Tuning a helical minibinder against a DUF3828 protein

The target is a DUF3828 domain-containing protein from Enterobacterales: MRILPFGSRIFMTLLTGLLLCWPSLKVGAAQAAEMASPADIVVAFQTDYLRWNNQTVAAKADHTPADNIAMAEKTYREILKKYTLPDFVGEPVAYSSEPLHDPAKEKIVSVKTQGGAAVVTTKFPQQYYTPTYEYRLVYQQHRWYLTAVDLVDDDGKYPSL

The starting design is an 84-residue minibinder: QEEEEEEERRSRLRNKMFIAIRKLFLLVREREERGDDDDDEDDEIEEMLEELQGGAGELPDGEEIREYIDFLKEEIEELKRRRR

Predicted starting complex, target first:
Amino acid sequence: MRILPFGSRIFMTLLTGLLLCWPSLKVGAAQAAEMASPADIVVAFQTDYLRWNNQTVAAKADHTPADNIAMAEKTYREILKKYTLPDFVGEPVAYSSEPLHDPAKEKIVSVKTQGGAAVVTTKFPQQYYTPTYEYRLVYQQHRWYLTAVDLVDDDGKYPSL
Amino acid sequence: QEEEEEEERRSRLRNKMFIAIRKLFLLVREREERGDDDDDEDDEIEEMLEELQGGAGELPDGEEIREYIDFLKEEIEELKRRRR
Repeated sequence: MRILPFGSRIFMTLLTGLLLCWPSLKVGAAQAAEMASPADIVVAFQTDYLRWNNQTVAAKADHTPADNIAMAEKTYREILKKYTLPDFVGEPVAYSSEPLHDPAKEKIVSVKTQGGAAVVTTKFPQQYYTPTYEYRLVYQQHRWYLTAVDLVDDDGKYPSL
Repeated sequence: QEEEEEEERRSRLRNKMFIAIRKLFLLVREREERGDDDDDEDDEIEEMLEELQGGAGELPDGEEIREYIDFLKEEIEELKRRRR
């Protein structure tokens, strides 16, 4: 029986380092979500929305409209589960070649927090027009949840969540 | 300048139409789940679809919107066929 003391020391050190990193990473991710500000939640939603939108638009090449819409409904529901309270009802399907939200271009212009409620206002400059959005959030269970997103125009507000 | 104002108007319309499409999807899906026959609700949904079709005709890139309109029209027609 051969003894490999040299290789055993290196192997043991690498395994220990990997195990410590994985538990800390998962715990850190959970704490980061609970410490996320209203603005952080809005940017995360915009990021997921943009990815969802662009993936669904690209999938049109390989699917009928009916199949693509069904897939879009299912995958958007996963976004809603991530960002809204469990009793939120909505299955919007409106992917577009010109996405309604984009965290790189849509800029937060106001964050107002009072008690357990917050309003984050954005402006999204486009070629001919700059829509304003209002994101409404509530603080529950140690984190912020989206409760509404409205397109704000001069003739009123249009719910879009 | 006049062209830019028309392009702004079209951009506003486009955004509002995508939001209206999301609302229509919700209404049609709720209708499917209930399975009831409500002619007034069906007429309202069809009126909204006609407005969207007119709006899509004003947009040079309205094909995406027409795909949603065509899908939703087929869905409401299917619901009406089940009642007969």

The site centers on a target loop running from Val89 to Leu100. Binder helix 1 lies along this loop and also reaches the target's Tyr128, Tyr129 and a patch around Leu151 and Tyr158. Binder helix 3 meets the same loop and a helical region of the target bearing Lys60 and Ile69. All structures and outcomes here come from a prediction model, so real binding may differ. Each variant is built on the best design so far, called the reference, and compared with it.

F18L+R22S is predicted to bind more tightly than the start and becomes the reference. In helix 1, Leu18 keeps the phenylalanine's contact with target Ala94 and trades Ser96 for Leu100. Ser22 still touches target Pro92 but gives up the arginine's hydrogen bond to the Ser160 backbone. Binder Asn15 gains contacts with target Leu100 and Tyr129, so smaller side chains may let the helix settle better, though neither mutation can be credited alone.

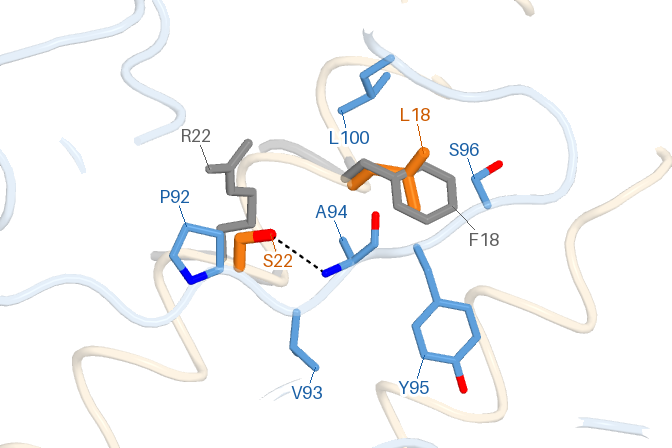
F18L+R22S near target Pro92, Ala94, Ser96 and Leu100, with the old binder laid onto the new pose, old side chains in gray, new ones in orange and target residues in blue. Each close-up shows one of several predicted models, with close polar atoms joined by dashes; the text follows the consensus of the predictions, so the two can differ.

I19L+L26K+E50Q+F71Y ranks higher, and all four mutations are carried forward. Leu19 adds target Leu100 to its position's contacts with Leu151, Tyr158 and Ser160, plausibly fitting this largely hydrophobic patch better. Lys26 lies against target Glu91, where the leucine met Val89 and Gly90. Tyr71 keeps the packing on target Ala66 and Ile69, and position 50 in helix 2 makes no lasting contact. Their separate contributions are unknown.

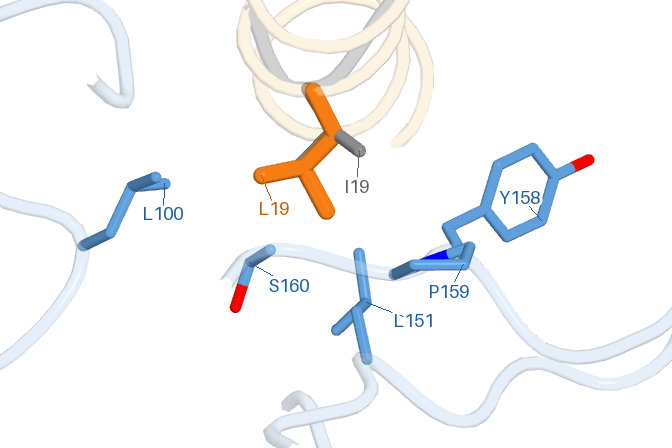
I19L among target Leu100, Leu151, Tyr158 and Ser160.

With S22M, predicted binding is reduced. In the reference, binder Ser22 touches target Val93 and hydrogen-bonds to the Pro92 backbone. Methionine reaches Pro92, Ala94 and Ser160 but cannot donate that bond, and binder Asn15 and Leu18 lose touch with target Leu100. The extra bulk may hold the helix away from the loop.

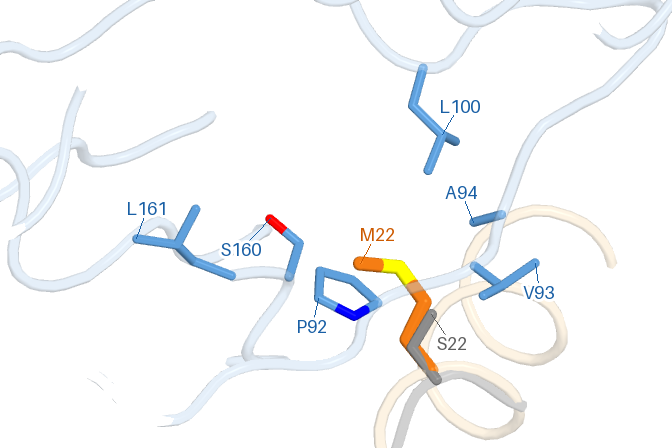
S22M beside target Pro92, Val93, Ala94 and Ser160.

L18M ranks lower and is dropped. Leu18 now rests on target Ser96 and Leu100, whereas methionine meets Ala94 and Ser96. Binder Glu64 also loses contact with target Tyr95. A flexible methionine may cost more to hold in place, but the contacts offer no clear explanation.

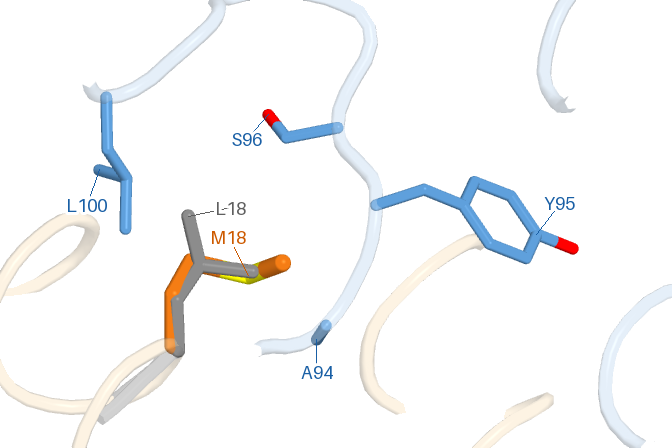
L18M with target Ala94, Ser96 and Leu100.

E7D+L18N leaves predicted binding essentially unchanged, and the reference stays. Near the start of helix 1, Asp7 touches target Tyr128 just as the glutamate does. The polar Asn18 only grazes target Ala94, Ser96 and Leu100, which suggests that the leucine's close packing is dispensable.

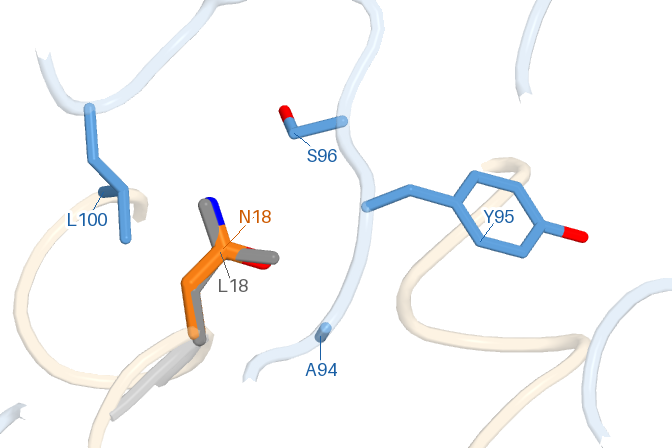
L18N facing target Ala94, Ser96 and Leu100.

E8D+K26F is expected to reduce affinity. Binder Glu8 lies against the rings of target Tyr128 and Tyr129, which the shorter aspartate hardly reaches. Phe26 adds target Val89 but removes the positive charge beside Glu91, and binder Leu18 loses its packing. Either mutation could be responsible, and neither is kept.

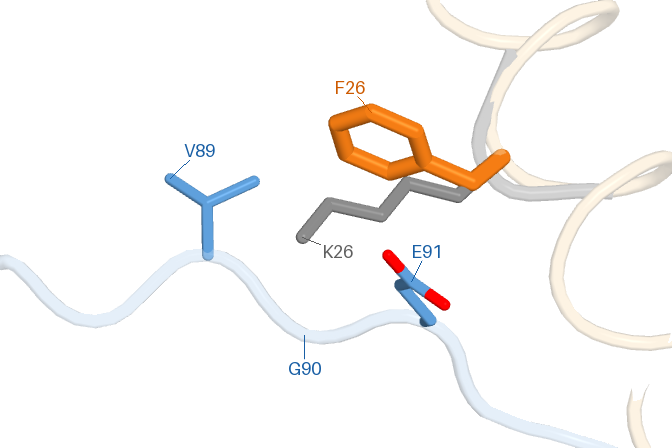
K26F next to target Val89, Gly90 and Glu91.

Y68V is predicted to bind more weakly. From helix 3, Tyr68 covers target Ile69, Ala94 and Tyr95 and hydrogen-bonds to the Tyr95 backbone. Valine loses both that bond and the Ala94 contact, while binder Ser22 and Glu64 lose their own bonds to the target backbone. The tyrosine's reach and hydroxyl probably help seat the binder on the loop.

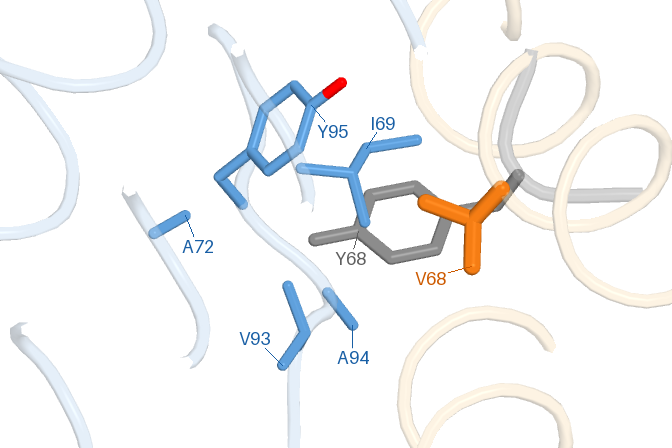
Y68V with target Ile69, Ala94 and Tyr95.

L18Y is predicted to be harmless, but brings no gain and is not adopted. The ring spreads over target Ala94, Tyr95 and Ser96 and gives up Leu100. Methionine also loses Leu100 and fares worse, so that contact alone cannot explain the outcomes at this position.

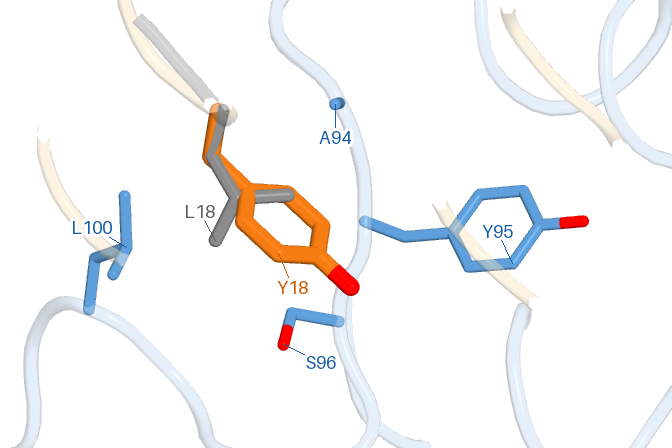
L18Y alongside target Ala94, Tyr95, Ser96 and Leu100.

E7I+E64R ranks far lower. In helix 3, Glu64 forms a salt bridge with target Lys60 and hydrogen-bonds to the side chain and backbone of Ser97. Arginine loses these bonds and brings a positive charge close to Lys60. Ile7 keeps target Tyr128 and adds Gln127, so the charge reversal is the likelier cause, although it is not tested alone.

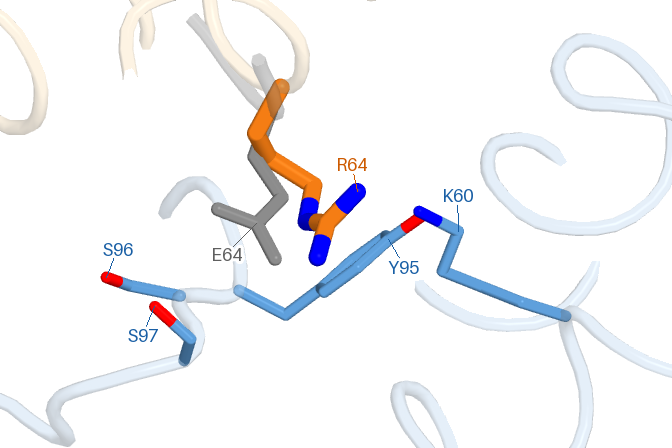
E64R near target Lys60, Tyr95 and Ser97.

Predicted binding is also greatly reduced for E8K+E63L+E64K+Y68H. Lys64 replaces the glutamate's bonds with a like charge beside target Lys60, again a plausible source of repulsion. Lys8 keeps target Tyr128 but loses Tyr129. His68 preserves the tyrosine's packing while its hydrogen bond moves to the backbone of target Val93, and position 63 has no lasting contact before or after. Several of these changes may share the blame.

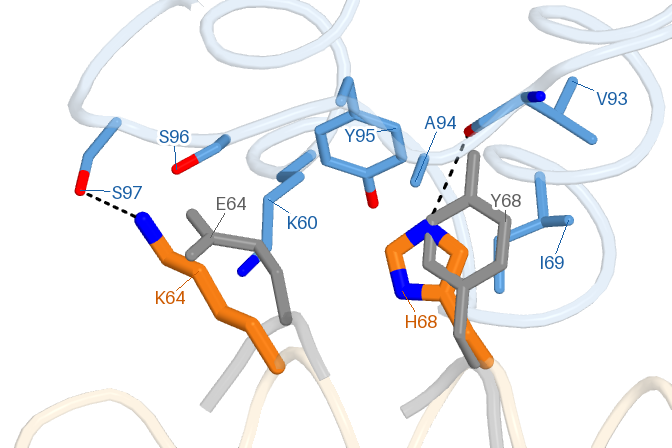
E64K+Y68H with target Lys60, Ile69, Val93, Tyr95 and Ser97.

L18A+F25L+E64Q+E67W is predicted to bind much more weakly. The binder shifts on the target, and Ala18 and Leu25 only brush the loop, with Phe25's packing on target Ile69 and Glu73 gone. Gln64 holds none of the glutamate's partners, and Trp67 loses the contact that Glu67 makes with target Pro65. Weakening both helices together probably leaves too little to maintain the pose.

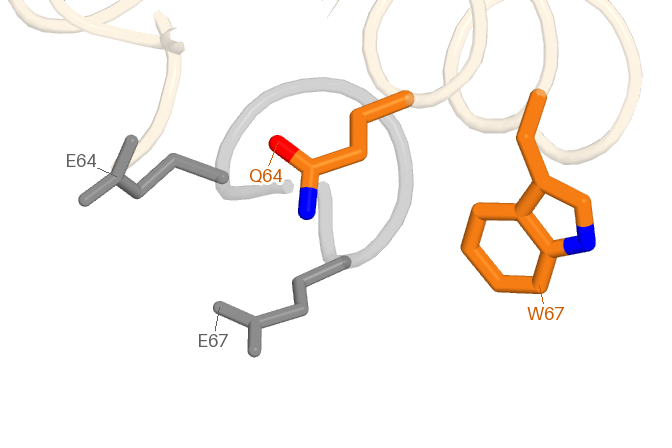
E64Q+E67W, with the old binder laid onto the new pose and no target residue close enough to draw.

L19A+F25A+D40E+Y68H ranks lower. Ala19 retains only target Tyr158 from the leucine's patch, and Ala25 no longer reaches target Ile69 or Glu73. His68 keeps the tyrosine's packing and its bond to the target Tyr95 backbone, while position 40 in helix 2 has no steady partner on the target. Lost hydrophobic surface at the alanines is a reasonable, though unproven, explanation.

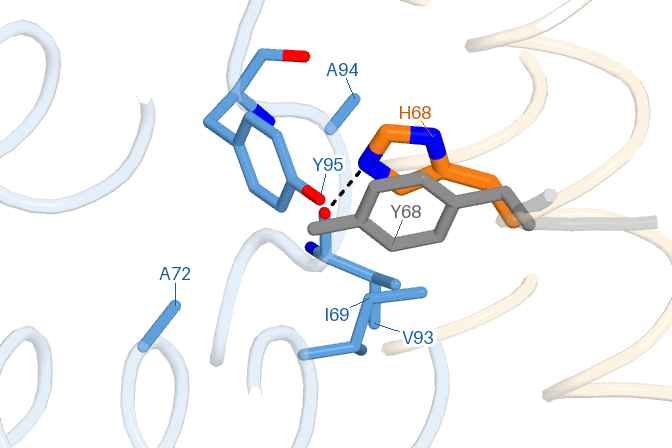
Y68H beside target Ile69, Ala94 and Tyr95.

S22P is predicted to be harmful. Proline touches target Pro92 and Val93 but lacks the serine's hydrogen bond to the Pro92 backbone, and binder Phe25 loses target Glu73. Proline may also distort helix 1. Together with the methionine result, this suggests a preference for a small hydrogen-bond donor.

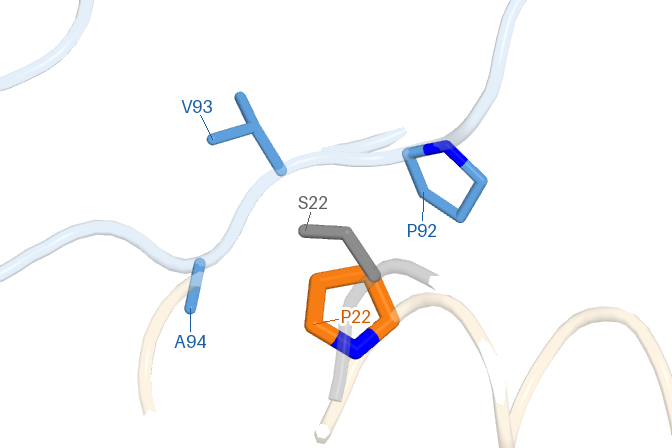
S22P against target Pro92, Val93 and Ala94.

F25A+E64D is expected to reduce affinity, so the reference stands. Asp64 keeps the salt bridge to target Lys60 and the bond to the Ser97 backbone, but loses the Ser97 side chain and the packing on Tyr95 and Ser96. Ala25 touches target Pro92 in place of Ile69 and Glu73, and binder Tyr68 loses its hydrogen bond. Keeping the charge is apparently not enough when both side chains shrink.

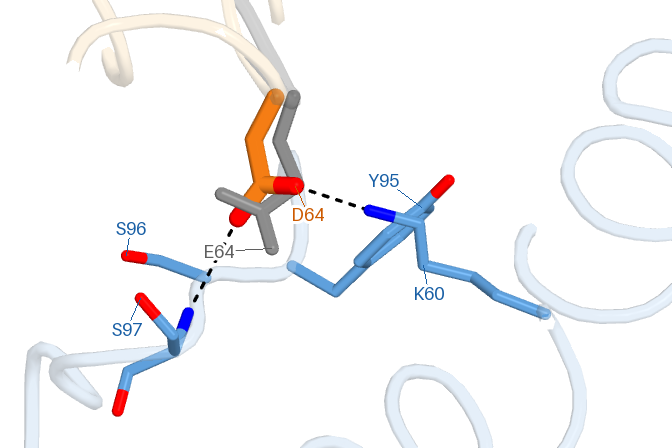
E64D near target Lys60, Tyr95, Ser96 and Ser97.

With E67D, predicted binding is improved, and the variant becomes the reference. In helix 3, Asp67 rests on target Pro65 just as the glutamate does. Elsewhere, binder Arg14, Ser22 and Lys26 gain packing on target Glu98, Glu91 and Val89, respectively, while Ser22 leaves Val93 and Glu64 loses its bond to the Ser97 backbone. The contacts at position 67 itself do not explain the gain.

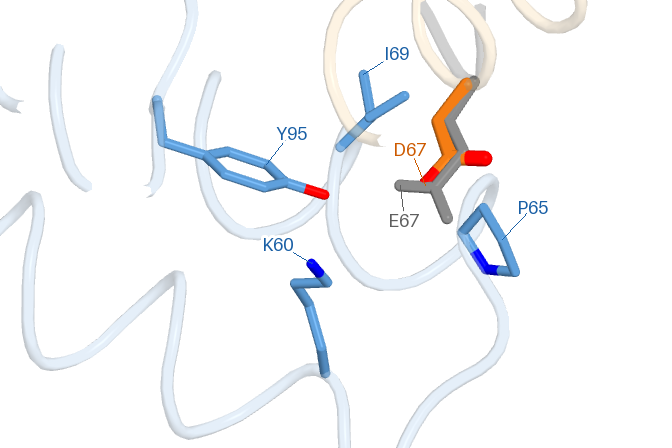
E67D with target Lys60, Pro65, Ile69 and Tyr95.

The best design carries F18L+I19L+R22S+L26K+E50Q+E67D+F71Y. It ranks far higher than the start, and its interface is predicted with confidence.

Its sequence is: QEEEEEEERRSRLRNKMLLAISKLFKLVREREERGDDDDDEDDEIEEMLQELQGGAGELPDGEEIRDYIDYLKEEIEELKRRRR

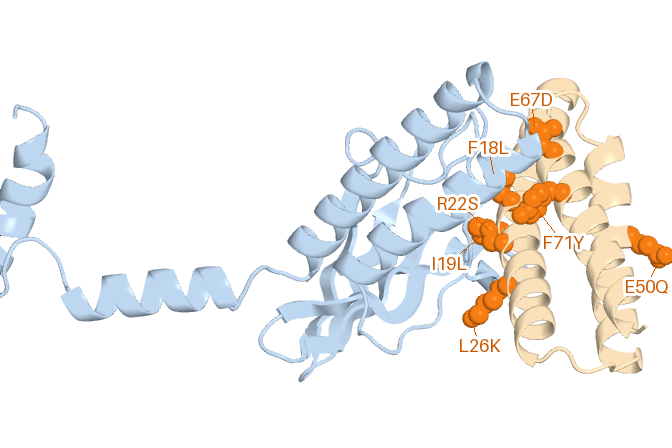
The final complex, with the target in pale blue, the binder in pale orange and side chains that differ from the start as orange spheres.

The predictions favor a binder that holds the target's central loop with two helices. On helix 1, they favor a small hydrogen-bonding serine at 22. With less certainty, since these positions change only alongside others, they also favor leucine at 19 against target Leu151 and Tyr158, phenylalanine at 25 against Ile69 and Glu73, lysine at 26 beside Glu91, and glutamate at 8 reaching Tyr128 and Tyr129. Binder Arg12, Arg14, Lys16 and Arg29 pair with target acids, but are never varied. Position 18 is more permissive, accepting leucine, tyrosine and apparently asparagine.

On helix 3, the predictions favor glutamate at 64 to link target Lys60 and Ser97, aspartate over glutamate at 67, and tyrosine at 68 to cover the loop and bond to its backbone. Above all, they argue against removing the negative charge at binder position 64, a change shared by all the largest predicted losses, though always with other mutations. They also disfavor methionine at 18, methionine or proline at 22, valine at 68, and combinations that trim the hydrophobic side chains at 19 or 25.